Target, a serine aminopeptidase S33 domain-containing protein from Blautia: MNIAKIHVWKVPVLLYGDLADRVLIYIHGQGGRKEEAESFAEIATNYGWQVISVDLPEHGERKDKARFVPWEIIPELQKIMKSAKENWKVIGIYACSIGAYFSIQAFQNTKPDICLLVSPVLDMEDMISNMMLQAQVTEEQLKERQEIKTETGVVLSCKYLCWVREHPVKSICKETNILYGTQDEMIPYKIVKKFSEENNCRLNFVENGQPWLHTDREAVAMRKWEQTVLEESRSIIPNK

Starting binder, a nanobody: EVQLVESGGGLVQAGGSLRLSCVASGISLGYKPMAWYRQPPGNERDWVATIGWAGIKYADSVKGRFTVSRDNAKNTLYLQMNSLEPEDTATYYCWDFQEDIWGQGTLVTVSS

Computed backbone of the complex, before any changes:
Amino acid sequence: MNIAKIHVWKVPVLLYGDLADRVLIYIHGQGGRKEEAESFAEIATNYGWQVISVDLPEHGERKDKARFVPWEIIPELQKIMKSAKENWKVIGIYACSIGAYFSIQAFQNTKPDICLLVSPVLDMEDMISNMMLQAQVTEEQLKERQEIKTETGVVLSCKYLCWVREHPVKSICKETNILYGTQDEMIPYKIVKKFSEENNCRLNFVENGQPWLHTDREAVAMRKWEQTVLEESRSIIPNK
Amino acid sequence: EVQLVESGGGLVQAGGSLRLSCVASGISLGYKPMAWYRQPPGNERDWVATIGWAGIKYADSVKGRFTVSRDNAKNTLYLQMNSLEPEDTATYYCWDFQEDIWGQGTLVTVSS
């Protein structure tokens, strides 16, 4: 599989696969990087897709001052999408966890042709509220202190919470596919189910799948799901 | 380059406590999801706990007895183990599963 290092604007990107008229933009979650897309790209290139995988702010090879927050990430993703529209006819998204949250926010007006979302964060306010509960941080404390460091290493931010409340999640594309672990207590099933029903998503499960879907068994299930989605997409997404 | 080094293992009597450390170099642990695993003698590695940006999850066998935390100033992940039982005897590892990097492990032996 051909792999090239490029930049889109100032964002480090890996381009996987030989020239095609279809691209999947791979967006990692917290702690990830652009190289993690390689296993998915091996599958996607067999189905006639190229893959571009990006380093989000504070991740991978990023050495700039950009921060891992929606108001800095979303504009970068929108620039990446603009570049993709200039170079490919069919554009899909592969997004993991919080990367899915950023992608939905960034692409709500662009409407990618297909989305593959893995353990997606779909209600960021609920996510932040649970993190505050676990850290024993009240909204009053967060408003007073503005930023509070937690035992998980994440900094709780009043600005972030306010931003999330002002920017509700909307639909992203017509052909949305979700992979969800049945033992995932970090992302509540009821939130994923509601989003799936409201947006006519194809919801698939990893039986006994844990948060982060990181075991060998979970990885095998993930590969099988990726193959199934891309195989089925041949009959739904126009070739041209 | 990322390296993970565990320490704090040793011999302890049943009912005792130990605190394990995993010191990282070459990467900041601040927001990375990390896992603790253990390998009992003659057995496969068992999941113990995962800590991420959104929360912590524990295996049922250690829930209520073990606690995971981080100290970002020291770039260190901790596993506090209380009420230890002979079945907790194992080599304990920290794992960066996104980079697929393991520490060398630290041995915990719980005598009856």

The site combines a hydrophobic patch (target I98, M124, M127 and M131) with loops bearing Q30 to R33, E151 to G153, and W212 and H214. The binder's CDR2 lies across the patch, CDR1 and CDR3 meet the Q30 loop, and the framework hydrogen-bonds to the E151 stretch. Residues are numbered sequentially along each chain, not by an antibody scheme.

Every structure here, and every gain or loss, is estimated by computation rather than measured. Mutations are always in the binder, and each variant is compared with the reference, the best design so far.

In CDR3, Q98 rests against target G31 and hydrogen-bonds to the backbone of target Q30. What happens when Q98N shortens it by one carbon?

Prediction: The variant comes out behind, with no reliable binding pose. Asparagine keeps the amide but may lack the reach to bring it to the target backbone.

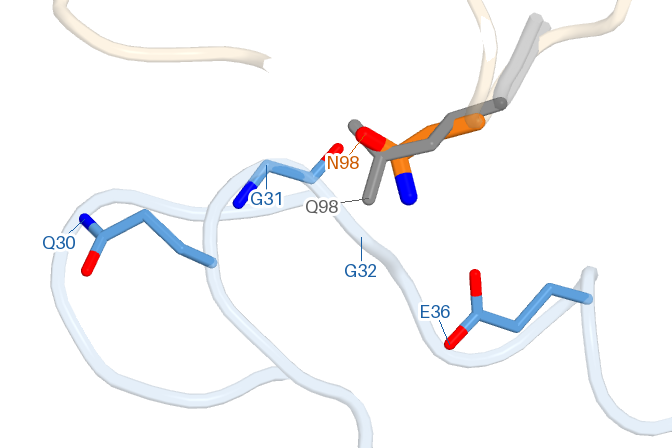
Q98N near target Q30 and G31, with the old side chain gray, the new one orange and target residues blue. Only one of the repeated predictions is pictured each time, with dashes for its possible hydrogen bonds; the text goes by what most predictions agree on, which may be fewer bonds.

CDR1 residue Y31 packs against target Q30. How does Y31F, which removes only the hydroxyl, compare?

Prediction: It falls behind, and its placement becomes uncertain. The starting contacts don't explain why, though the hydroxyl may suit the polar surroundings better than a bare ring.

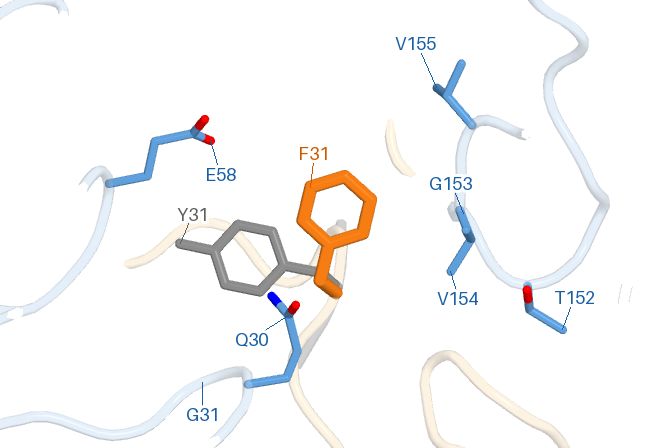
Y31F among target Q30, G31 and E58.

G55 in CDR2 grazes target Q134 and W212, while E99 in CDR3 forms a salt bridge with target R33. What does G55A/E99T do?

Prediction: The pair comes out behind, without a convincing pose. Threonine cannot make the salt bridge, a plausible cost, but neither mutation is tested alone.

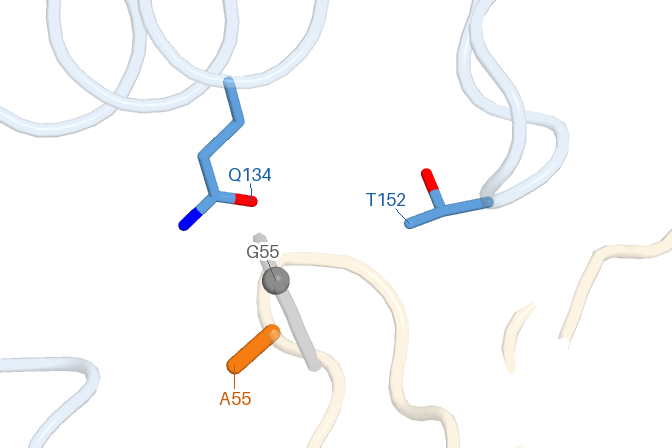
G55A beside target Q134 and T152.

K32 in CDR1 hydrogen-bonds to the backbone of target G31. What follows from K32S, a small polar replacement?

Prediction: The reference stays ahead, and the variant has no dependable pose. Serine is probably too short to reproduce that bond.

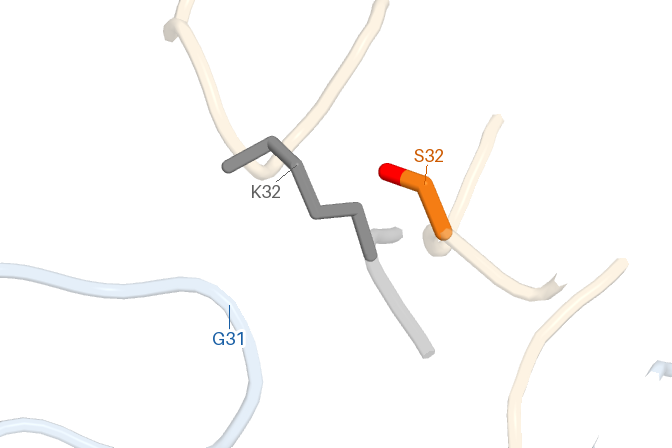
K32S next to target G31.

Return to G55, with its faint contact to target Q134 and W212. How does G55W, from no side chain to the largest, fare?

Prediction: This variant comes out ahead and becomes the reference. The tryptophan packs against target M186, P211 and W212, presumably covering nonpolar surface that glycine leaves open. Binder Y31 gains a backbone hydrogen bond with target G31 and packing against E58 and F68, while binder K57 gives up its hydrogen bonds to Q183 and Q210 and its contact with P211.

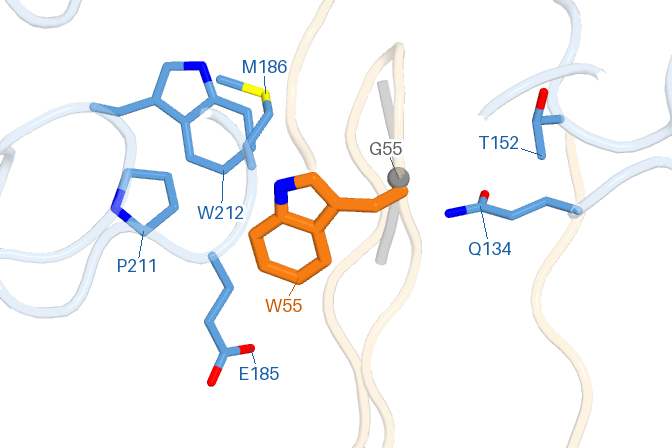
G55W with target M186, P211 and W212.

K32 still bonds to and leans on target G31, and I56 in CDR2 packs against target T152. Where does K32R/I56G land?

Prediction: It lands far behind, with no trustworthy pose. Glycine removes the side chain that meets T152 and may loosen the loop, though the bulkier arginine could share the blame.

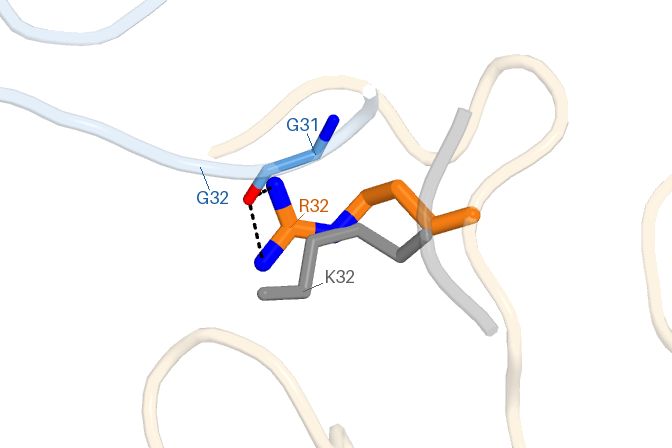
K32R near target G31 and G32.

G52 in CDR2 only brushes target W212. What is the effect of placing a ring there with G52H?

Prediction: G52H moves ahead and joins G55W in the reference. Histidine packs against target M186 and W212, probably filling spare room. Binder Y31 shifts too, trading its contacts with target E58 and its bond to G31 for packing on G153 and V154 and a hydrogen bond to the V155 backbone.

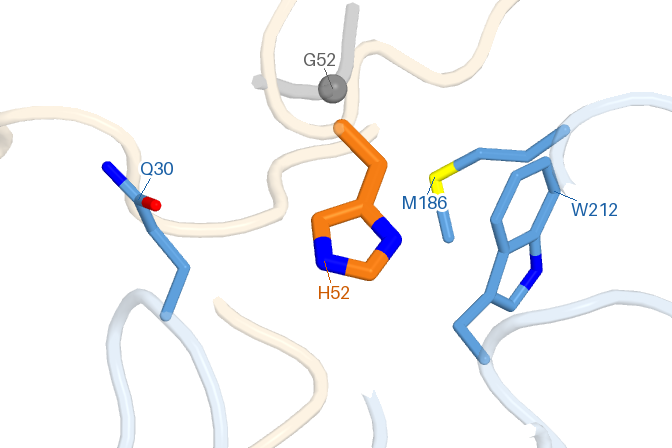
G52H with target Q30, M186 and W212.

F97 in CDR3 lies against both target W212 and H214. What changes with the smaller, more polar ring of F97H?

Prediction: The variant finishes behind. Histidine keeps the H214 contact but loses W212, suggesting that the larger hydrophobic ring spans the pair better. Binder Y31 also loses its bond to V155, although a salt bridge appears between binder D71 and target K149.

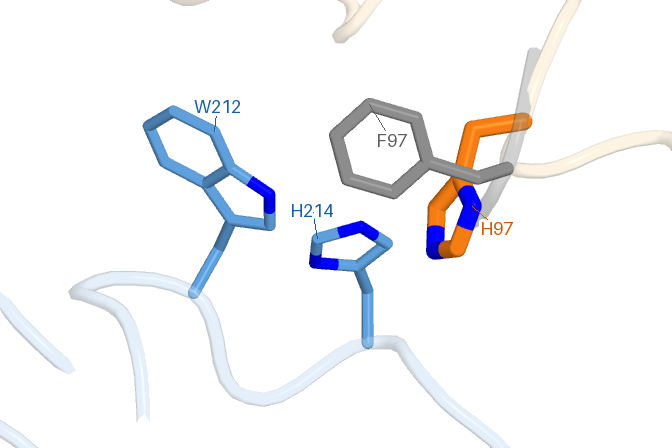
F97H beside target W212 and H214.

In the current reference, W55 sits against target M127, M131, Q134 and M186, and nearby K57 only skims target Q183, E185, Q210 and W212. What about W55Y/K57L?

Prediction: The double mutation comes out far behind, and no clear pose emerges. Tyrosine may cover the methionines less fully, and leucine puts a nonpolar group near polar residues, but their effects cannot be separated.

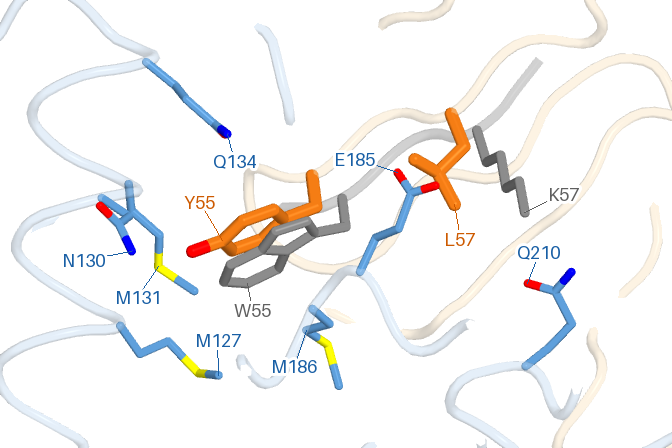
W55Y/K57L among target M127, M131, E185, M186 and Q210.

A54 in CDR2 touches target M131. How does a negative charge, A54D, play out?

Prediction: It comes out behind. Aspartate contacts target M131 and T152, while binder W55 leaves M127, M131 and Q134 for E185 and W212, and binder W53 picks up M186. A carboxylate beside methionine is likely costly to bury, and the rearrangement may add to the cost.

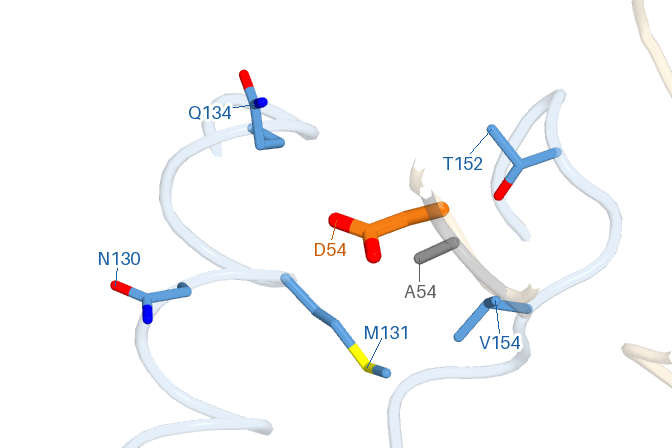
A54D near target M131 and T152.

Consider W55 again, against target Q134 and three methionines. What does the flexible, acidic side chain of W55E bring?

Prediction: The result is far behind the reference, with no settled pose. Glutamate offers little nonpolar surface and may also be repelled by target E185.

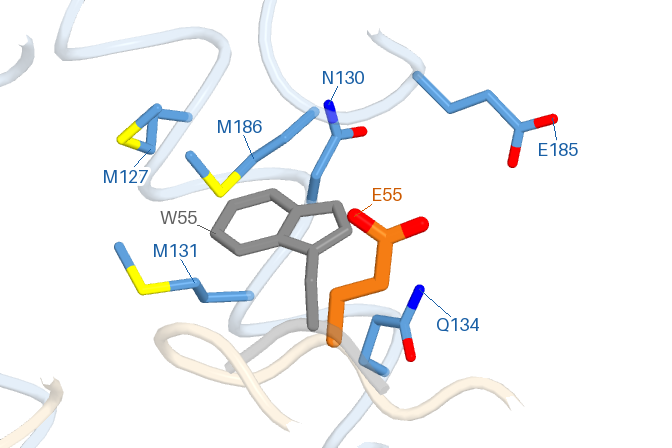
W55E with target M127, M131, E185 and M186.

At that same methionine-lined contact, how does W55P, nonpolar but compact, compare?

Prediction: Proline also trails by a wide margin and cannot be placed with confidence. Its small ring probably cannot replace the indole's packing, and it restricts the backbone.

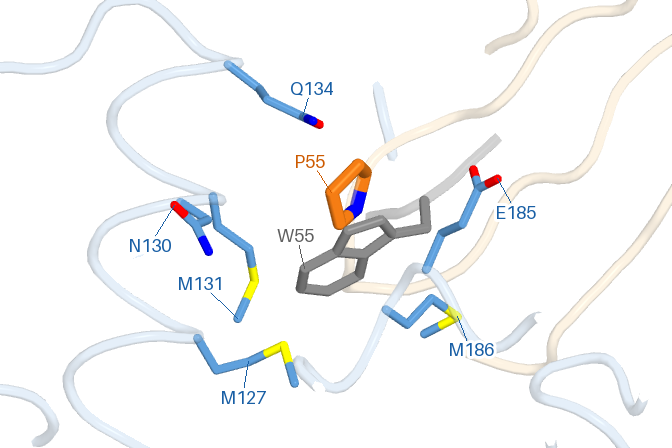
W55P facing target M127, M131 and M186.

And W55G, which takes the indole off those methionines and restores the starting residue?

Prediction: This variant ends up far behind, its pose unresolved. It amounts to the starting design plus G52H, so histidine at 52 appears to need tryptophan at 55 alongside it.

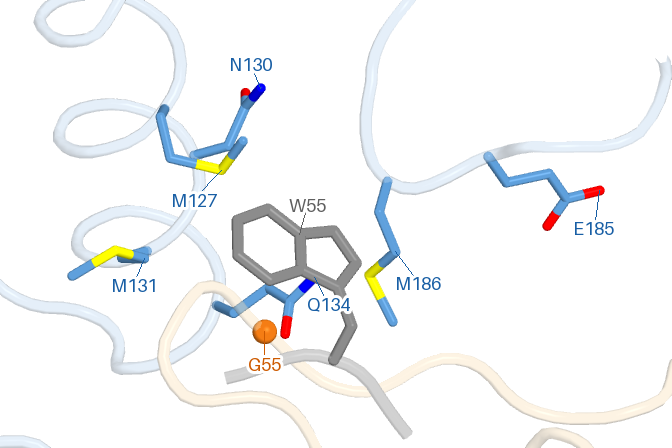
W55G near target M127, M131, Q134 and M186.

Back at A54 and its contact with target M131, what does the long, positive side chain of A54K do?

Prediction: It drops far behind, with no credible pose. As with aspartate, a full charge seems poorly matched to this methionine surface.

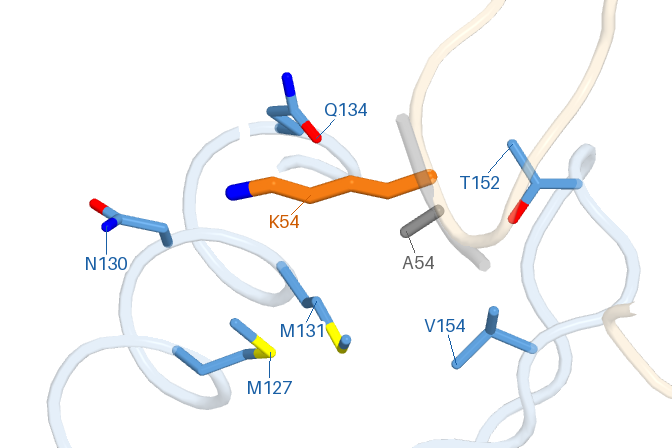
A54K beside target M127, M131 and Q134.

I51 in CDR2 packs against target T152, and A54 against M131. How does I51H/A54T turn out?

Prediction: Together they come out far behind, and the docking is uncertain. Histidine may disturb the fit at T152, or branched threonine may crowd the loop; either could be responsible.

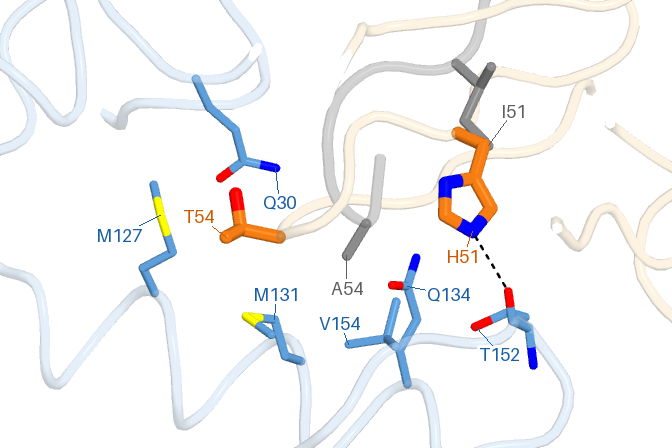
I51H/A54T among target M127, M131 and T152.

By now K32 rests on target G31 without a hydrogen bond. What happens with the uncharged K32L?

Prediction: The variant slips behind, although leucine keeps the G31 contact. Binder Y31 loses its bond to target V155 and binder W95 leaves H214, while W53 gains M186 and K57 forms a salt bridge with E185. These mixed changes give no clear reason for the result.

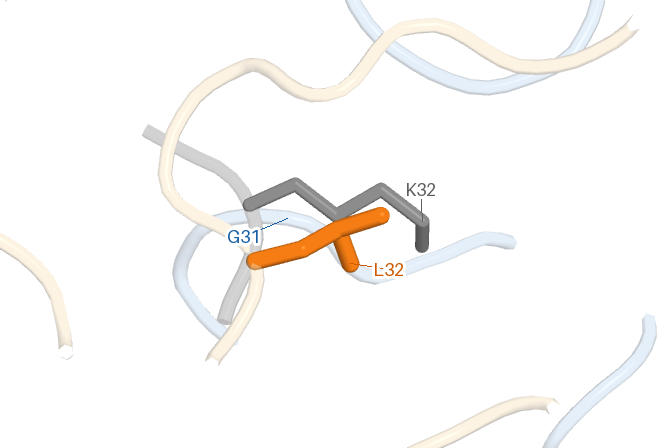
K32L next to target G31.

With K32 against target G31 and A54 against target M131, what comes of K32E/A54H, a charge reversal paired with a new ring?

Prediction: The pair comes out far ahead and becomes the reference. H54 packs against target M127 and M131, and its backbone hydrogen-bonds to Q134, whereas E32 hardly meets G31. Binder Y31 leaves target G153 to V155, packing instead against E58 and H59 and hydrogen-bonding to E58. A largely neutral ring may suit the methionines better than the charged residues do, and glutamate may favor the CDR1 shift, but neither mutation can be credited separately.

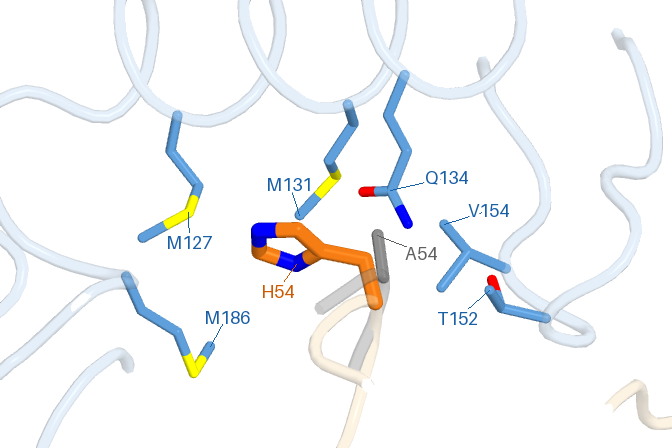
A54H with target M127, M131 and Q134.

The best design overall carries K32E/G52H/A54H/G55W. It comes out far ahead of the start in the prediction, with a confidently modelled interface.

Final binder: EVQLVESGGGLVQAGGSLRLSCVASGISLGYEPMAWYRQPPGNERDWVATIHWHWIKYADSVKGRFTVSRDNAKNTLYLQMNSLEPEDTATYYCWDFQEDIWGQGTLVTVSS

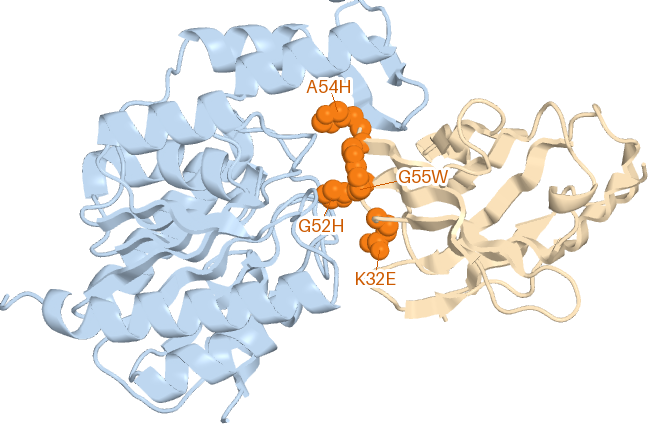
The final complex, with the target pale blue, the binder pale orange and side chains that differ from the start as orange spheres.

What does this target want from a binder? Above all, the predictions favor a cluster of rings in CDR2. Binder W53, never mutated here, covers target I98, V121, M124, M127, M131 and M186. H52 meets target Q30 and W212, and H54 lies on M127 and M131. W55, in the final model, packs against target M186, P211, W212 and H214 and hydrogen-bonds to E185. Once H52 is present, every variant that replaces this tryptophan falls far behind.

Around that core, the predictions favor tyrosine at binder position 31, which ends up hydrogen-bonded to target E58, phenylalanine at 97 across W212 and H214, and the reach of glutamine at 98 toward the G31 backbone. Glutamate at 32 is supported only in combination with H54. The best design also retains E99 for its salt bridge with target R33, and I51 and I56 against T152, though these three are only ever changed in pairs with other positions. Binder framework residues R70 and N72 hold the backbone of target E151 to G153.

The predictions argue against aspartate or lysine at 54, small or acidic residues at 55, serine or leucine at 32, and trimming the side chains at 31, 97 and 98.